# Designing a minibinder against an Mrr domain protein

The surface this binder covers combines helices, strands and loops of a bacterial type IV Mrr restriction endonuclease domain-containing protein. It mixes nonpolar side chains with polar and charged ones. All structures and binding effects described here are computed, not measured.

Target sequence: MRDERIGRSPDVAKAAARHNTETDEMLKQALAEMDPYAFEQMIGDLLSAMGYQDVEVTSATGDKGVDVVGVIQMGITDVTEVIQVKRRRGNIGRPVVDGLRGALPYHKAIRGTIITLGGFSSGCKEAAVFPGAAPITLIDGDQLLKLLFKHEIGVSKREIAVWDFDDDYFADRGEDDEEPNDNI

Starting binder, 63 residues: EEEEELEKRFKYNKEYIEKQMKKSGSSSSSSISSLVEEFFNKFFIIRPGDNLYEYKNGKFEKI

The predicted pose of the binder on its target:
């Protein structure tokens, strides 16, 4: 019985970890089931939370090769980034990188990002960092989840205070050596 | 190795963005470098290999 009390703080930590794992799985499932336009709106919300301005989601108009556009005001200079979203489980190939890079001039963008729920082929990864070409950032599904948690999109963080018994404080006081009762 | 690729990609991205900002014709080279550093501390996310990193306070943190 006393051993179970000593382990109470680890039990709370395990419960919290389990809860957070469940939240992660719920968010992962929600991303996979979202309407495509809602998913792009969520990416727009993420960019806005990151500090991007004039964020525009373009999927409803069929603006090919670019799903979200965001601008960063840097003094008197703007940096435009365009994002393409691929909600699929398979690997994204090189043609997606080439297509996004080709779309950059139409948006006066200097870099781009591809977000997928799946992964990226080796050819895609090589194309994204091709020397002399505009840099393309690749974000897979797990990495997207981490960004959503960091910026609290689709999740919210709460903190709970946990009080532990101070065994050390009472060790000398709760273990009185019984002395004979002087009144007897 | 991934750390070497991270530094290489960071330098490439920084130089590329600085060059594009100079083409816009709005700022001096030292002013542009300061702006890009501020941008990177807020918005720079990079994938040098299998892991994603963000730039924070002059250092990279794995996401």
């Amino acid at each position: 019985m006393r051993d179970e009390r000593i382990g109470r703080s680890p039990d709370v930590a395990k419960a919290a970890a389990r809860h957070n794992t469940e939240t992660d799985e719920m968010l992962k499932q929600a991303l996979a089931e979202m309407d495509p336009y809602a998913f792009e709106q969520m990416i727009g919300d993420l960019l806005s939370a990151m500090g991007y301005q004039d964020v525009e989601v373009t999927s409803a108009t069929g603006d090919k090769g670019v799903d979200v556009v965001g601008v960063i005001q840097m003094g008197i200079t703007d940096v435009t980034e365009v994002i393409q979203v691929k909600r699929r489980r398979g690997n994204i190939g090189r043609p997606v990188v080439d297509g996004l890079r080709g779309a950059l001039p139409y948006h006066k963008a200097i870099r781009g990002t591809i977000i997928t729920l799946g992964g990226f082929s080796s050819g895609c990864k090589e194309a994204a960092v091709f020397p002399g070409a505009a840099p393309i950032t690749l974000i897979d599904g797990d990495q997207l989840l981490k960004l959503l948690f960091k910026h609290e999109i689709g999740v919210s963080k709460r903190e709970i205070a946990v009080w532990d018994f101070d065994d050390d404080y009472f060790a000398d006081r709760g273990e009185d050596d019984e002395e004979p009762n002087d009144n007897i | 190795e991934e750390e070497e690729e991270l530094e290489k990609r960071f330098k490439y991205n920084k130089e590329y963005i600085e060059k594009q900002m100079k083409k816009s014709g709005s700022s001096s080279s030292s002013s542009i470098s300061s702006l890009v550093e501020e941008f990177f501390n807020k918005f720079f996310i990079i994938r040098p290999g299998d892991n994603l990193y963000e730039y924070k306070n002059g250092k990279f943190e794995k996401i």

Each trial mutates the incumbent, the best design so far. Residues belong to the binder unless identified as the target's. The first incumbent is the starting design, which has no reliably predicted position on the target.

## Trial 1: Y16->D/F39->H

After Y16->D/F39->H, the binder is predicted to bind more loosely. Both mutations make an aromatic helix position more polar, Y16 in the first helix and F39 in the second. Losing nonpolar surface may be the cost, but neither design docks reliably enough to tell.

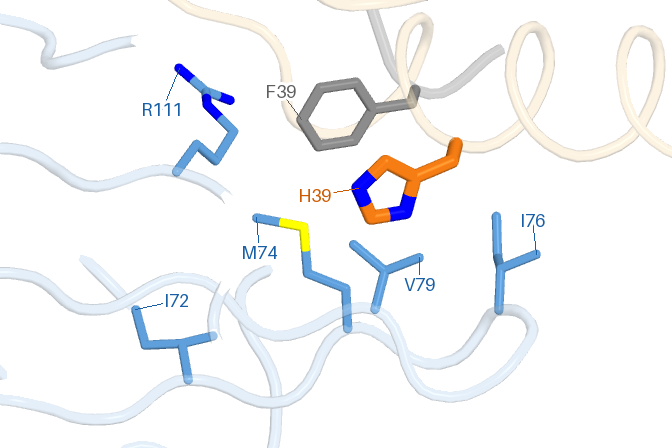
F39->H near target I72, M74, I76, V79 and R111, with the old side chain gray, the new one orange and target residues blue. The close-ups each come from a single predicted structure, whose polar contacts are dashed; a bond that most other predictions lack is treated as absent in the text.

## Trial 2: Y12->W/N51->E

Our calculations indicate that Y12->W/N51->E is neutral toward complex formation. W12, in the first helix, rests against target V129, F130 and P131, while the loop residue E51 grazes target Q143 and K146. Tryptophan suits such nonpolar neighbors, yet the pair brings no clear benefit and is not kept.

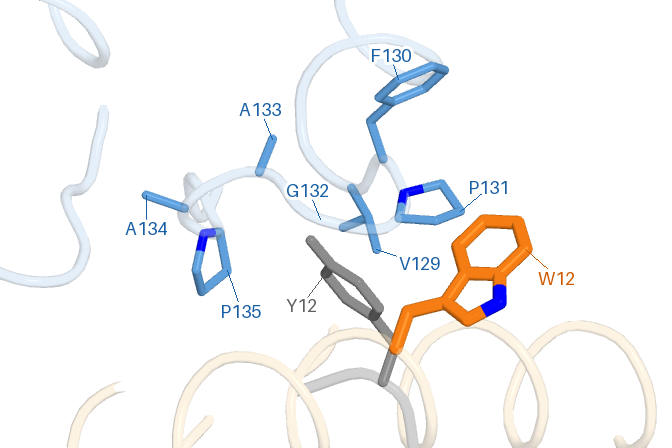
Y12->W beside the target stretch from V129 to P135.

## Trial 3: F43->G/L52->T

With F43->G/L52->T, predicted affinity falls below the incumbent's. Two hydrophobic loop side chains are cut back, and glycine also makes the backbone more flexible. Either effect could hurt, although the variant's placement is too uncertain to reveal contacts.

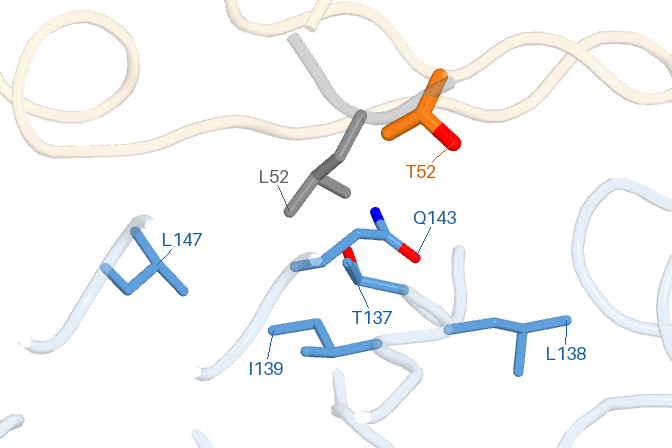
L52->T with target T137, L138, I139, Q143 and L147.

## Trial 4: D50->N/L52->F

With D50->N/L52->F in place, the modelled binder appears to underperform the incumbent. One loop position loses its negative charge and another gains a rigid ring. No dependable binding geometry emerges, so the cause remains open.

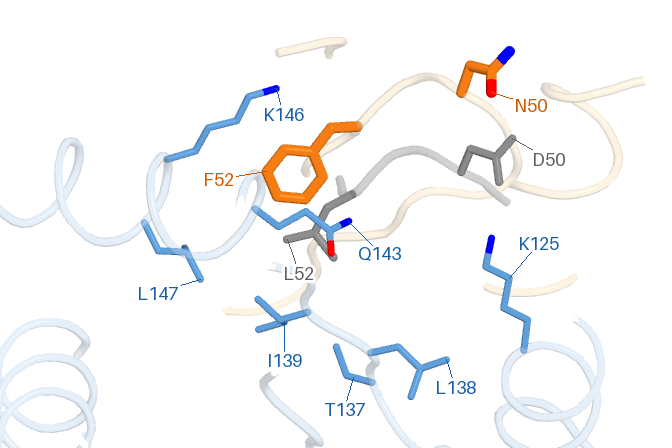
D50->N/L52->F amid target K125, I139, Q143, L147 and their neighbors.

## Trial 5: Y16->V/D50->V

The variant Y16->V/D50->V gives a predicted affinity loss, again without a settled position. Valine is a poor helix former and much smaller than Y16, and it removes the charge at 50. Each position has now changed in two losing pairs, which is suggestive but isolates neither.

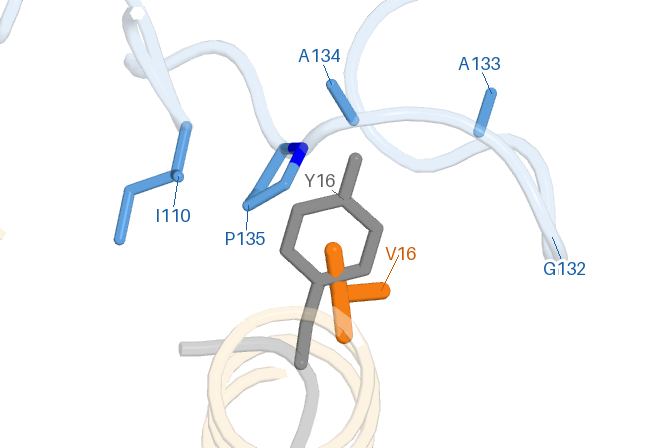
Y16->V next to target I110 and G132 through P135.

## Trial 6: Y12->S/R47->Y

Y12->S/R47->Y is probably indistinguishable from the incumbent in computed binding. The small S12 only brushes target P131, while Y47, in a loop, lies against target L138 and Q143. A loss at one site could be masking a gain at the other. The starting design stays.

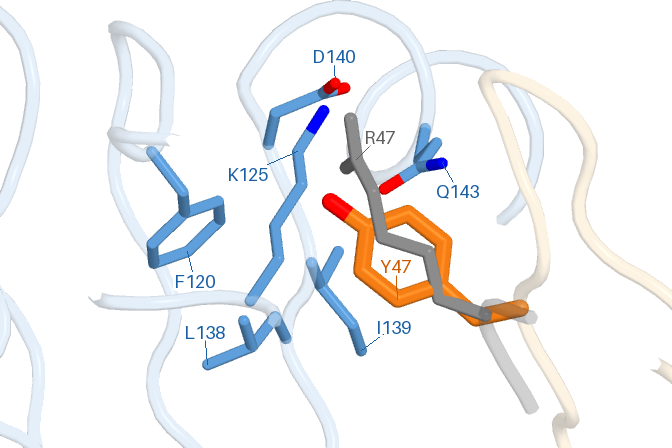
R47->Y among target F120, K125, L138, I139, D140 and Q143.

## Trial 7: R9->E

After R9->E, the binder is expected to bind as before. This reverses a charge in the first helix, and E9 sits against target V129, which has no charge to complement. With no trustworthy starting geometry for comparison, the tie says little, and R9 is retained.

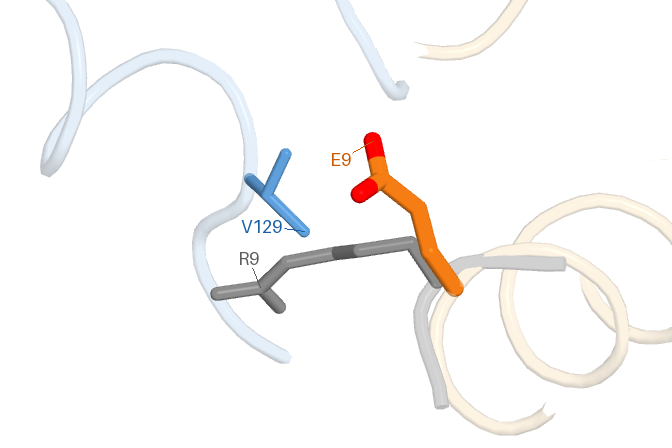
R9->E alongside target V129.

## Trial 8: F39->L

Our calculations indicate that F39->L favors complex formation. The binder now has a defined position, with L39 in the second helix against target M74. Leucine preserves hydrophobicity without the broad, rigid ring, so it plausibly fits this methionine better. As the only change, it earns the credit and is carried forward.

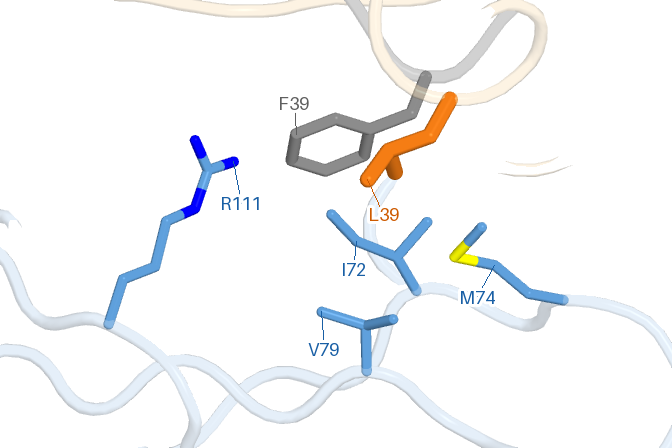
F39->L facing target I72, M74, V79 and R111.

## Trial 9: K42->F

For K42->F, predicted affinity is diminished. K42, in the second helix, has no persistent target contact in the incumbent, yet with F42 the binder no longer docks convincingly. The contacts do not explain this, but adding hydrophobic bulk is evidently no guarantee of improvement.

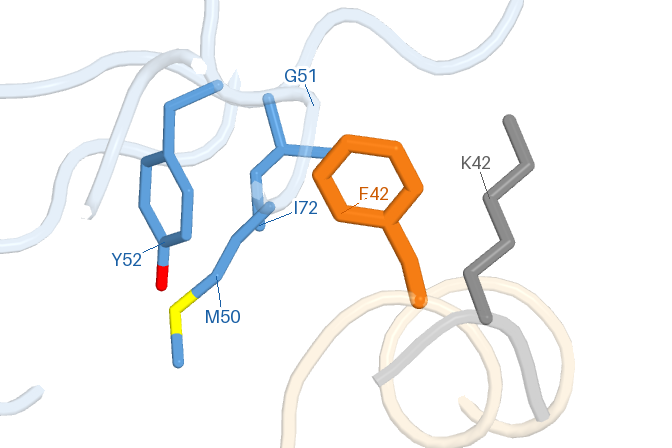
K42->F near target M50, G51, Y52 and I72.

## Trial 10: N51->W/E54->D

With N51->W/E54->D in place, the binder is predicted to fall far behind the incumbent, and its placement becomes uncertain. N51 only grazes target Q143, whereas E54, on the second strand, forms a salt bridge with target K150. Aspartate keeps the charge but is one carbon shorter and may not reach. The bulky W51 could also disturb its loop.

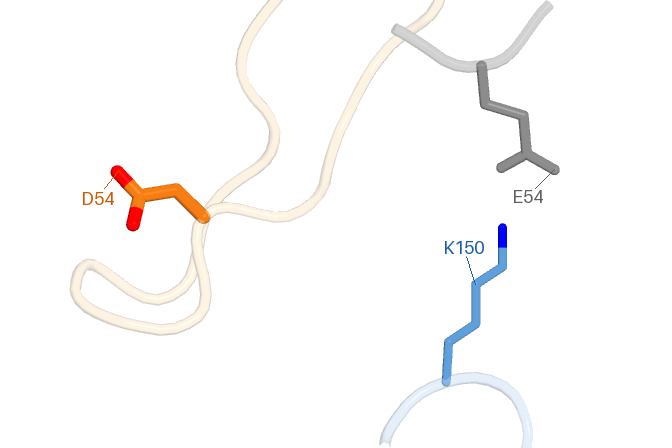
E54->D with target K150, the variant overlaid on the earlier design's pose.

## Trial 11: I17->G/I63->D

The variant I17->G/I63->D gives a large predicted affinity loss and no reliable docking. In the incumbent, I17 in the first helix meets target I110, and the terminal I63 lies against target K146 and L147. Glycine removes a side chain and tends to destabilize helices, while aspartate puts charge beside a leucine. Either could account for the drop.

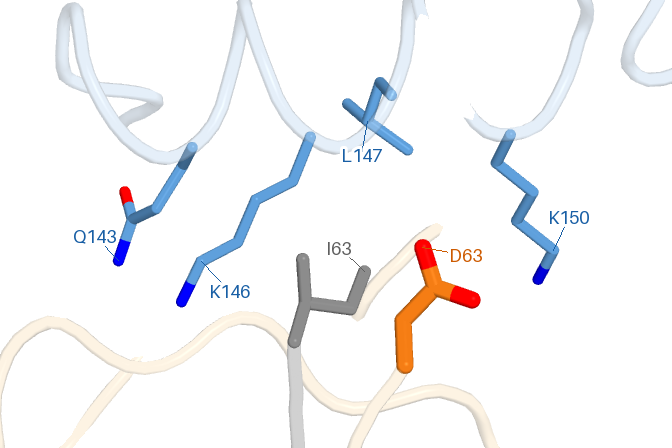
I63->D with target Q143, K146, L147 and K150, the variant overlaid on the earlier design's pose.

## Trial 12: F43->I/D50->E

F43->I/D50->E is probably tighter than the incumbent, by our calculations. I43 keeps the phenylalanine's contacts with target M50 and Y52 and adds target I72. E50 preserves the salt bridge to target K125 and gains a backbone hydrogen bond to target Q143. Elsewhere, L35 reaches target M74. A compact hydrophobe and a longer acid may both seat better, though their contributions cannot be separated. Both are carried forward.

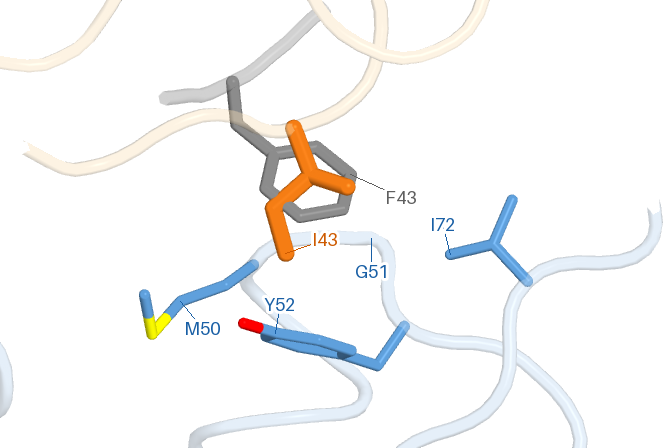
F43->I beside target M50, G51, Y52 and I72.

## Trial 13: S24->Q/G25->F

After S24->Q/G25->F, the binder is predicted to bind more loosely. Neither original residue, where the first helix gives way to a loop, holds a steady contact. Q24 now skims target I110 and F25 meets target T77.

Elsewhere, Y12, E38 and the I43 backbone gain contacts, while F44 leaves target R111. The new contacts do not explain the decline. Perhaps the helix exit needs glycine's backbone freedom.

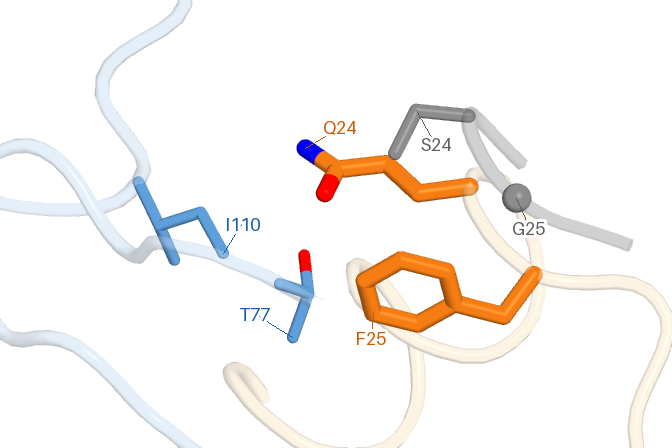
S24->Q/G25->F with target T77 and I110.

## Trial 14: I43->Y/R47->S

Our calculations indicate that I43->Y/R47->S disfavors complex formation. Y43 retains the isoleucine's partners and adds packing and a backbone hydrogen bond with target R111. S47 still hydrogen bonds to target Q143, but gives up arginine's packing on target L138 and Q143 and its salt bridge to target D140. L52 also leaves target I139.

These losses may outweigh both the gains and the relief of repulsion between R47 and target K125. The tyrosine could share the blame, however.

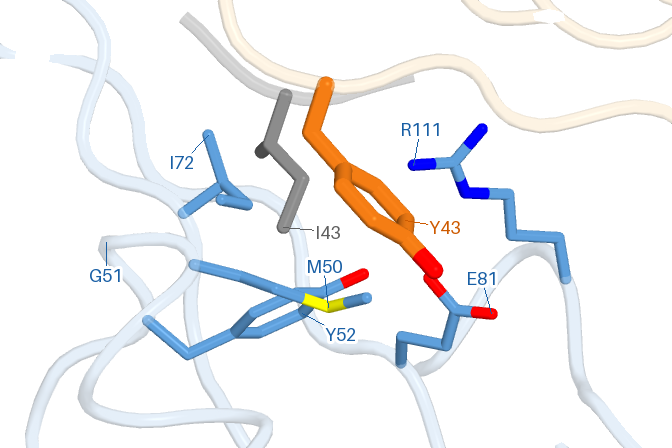
I43->Y surrounded by target M50, G51, Y52, I72, E81 and R111.

## Trial 15: I17->Y/L39->M

With I17->Y/L39->M, predicted affinity improves greatly. Y17 keeps the contact with target I110 and extends to target R111 and P135. M39 keeps leucine's contacts with target I72, M74 and V79 and also reaches target R111. A flat ring suits proline and arginine surfaces, and flexible methionine can follow an uneven patch, so the two helices plausibly enclose this region more fully.

Among other shifts, Y12 gains a hydrogen bond to the backbone of target F130, while F44, I45 and L52 lose some packing. The mutations share the credit, and both are kept.

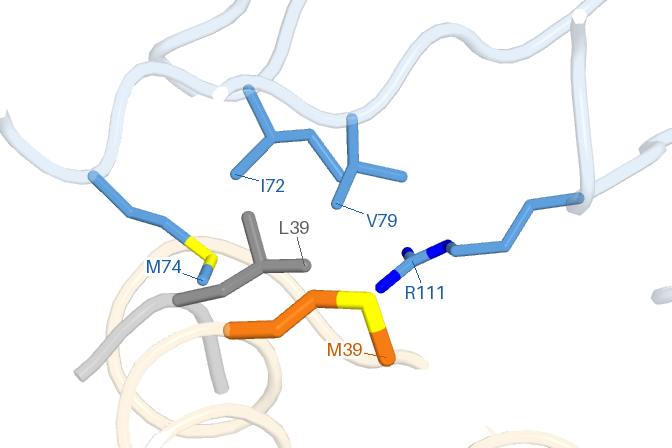
L39->M with target I72, M74, V79 and R111.

## Trial 16: R9->E

With R9->E in place, the binder is predicted to underperform the incumbent by a wide margin. R9 packs against target V129, which the shorter E9 hardly reaches. Y16, K42 and L52 gain contacts, but M39 and the I43 backbone lose their hold on target R111, and L52 leaves target I139.

The same mutation was neutral in trial 7. One reading is that arginine's reach matters only once the rest of the interface is well seated.

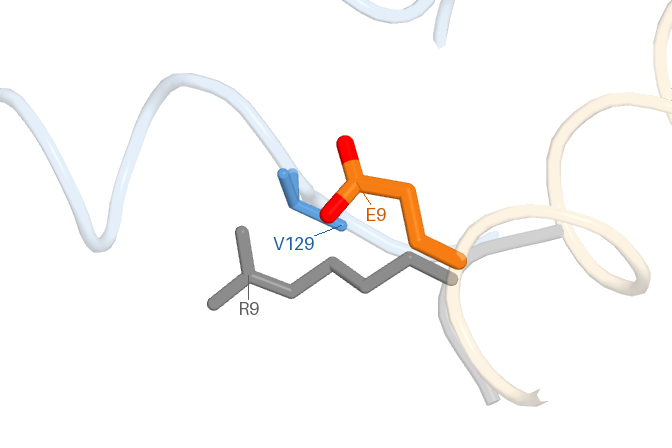
R9->E next to target V129.

## What this target wants from a binder

The best design is that of trial 15, carrying I17->Y/F39->M/F43->I/D50->E relative to the start. It is predicted to bind far better, with a confidently modelled interface.

Final sequence: EEEEELEKRFKYNKEYYEKQMKKSGSSSSSSISSLVEEMFNKIFIIRPGENLYEYKNGKFEKI

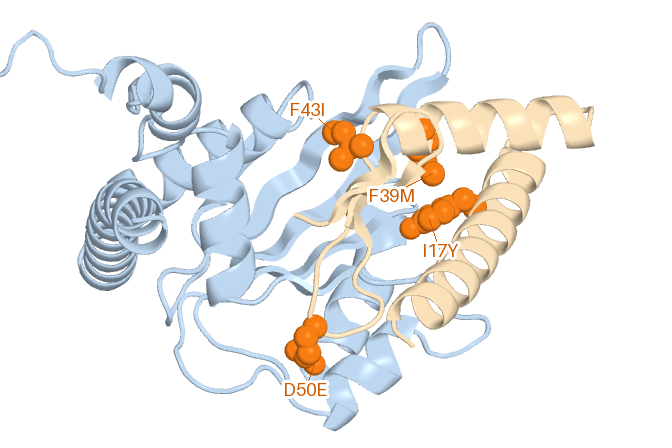
The final complex, with the target pale blue, the binder pale orange and side chains that differ from the start as orange spheres.

The predictions favor broad coverage by the first helix. R9 lies on target V129, while tyrosines at 12, 16 and 17 span target I110, R111 and the loop from F130 to P135. Around target M50, Y52, I72, M74 and V79, they favor nonaromatic hydrophobes: methionine or leucine at 39 and isoleucine at 43, supported by L35.

Farther along, I45 makes a backbone hydrogen bond to target T137, and L52 and I63 cover target I139 and L147, respectively. The favored design also pairs long charged side chains with opposite charges: R47 with target D140, E50 with target K125, and E54 with target K150.

The predictions argue most directly against phenylalanine at 39 or 42 and, in the developed interface, glutamate at 9. Paired mutations also caution against shrinking 16, 17, 43 or 54, removing the charge at 50, making 52 or 63 polar, or adding bulk at 24, 25 or 51, though none of those effects is isolated.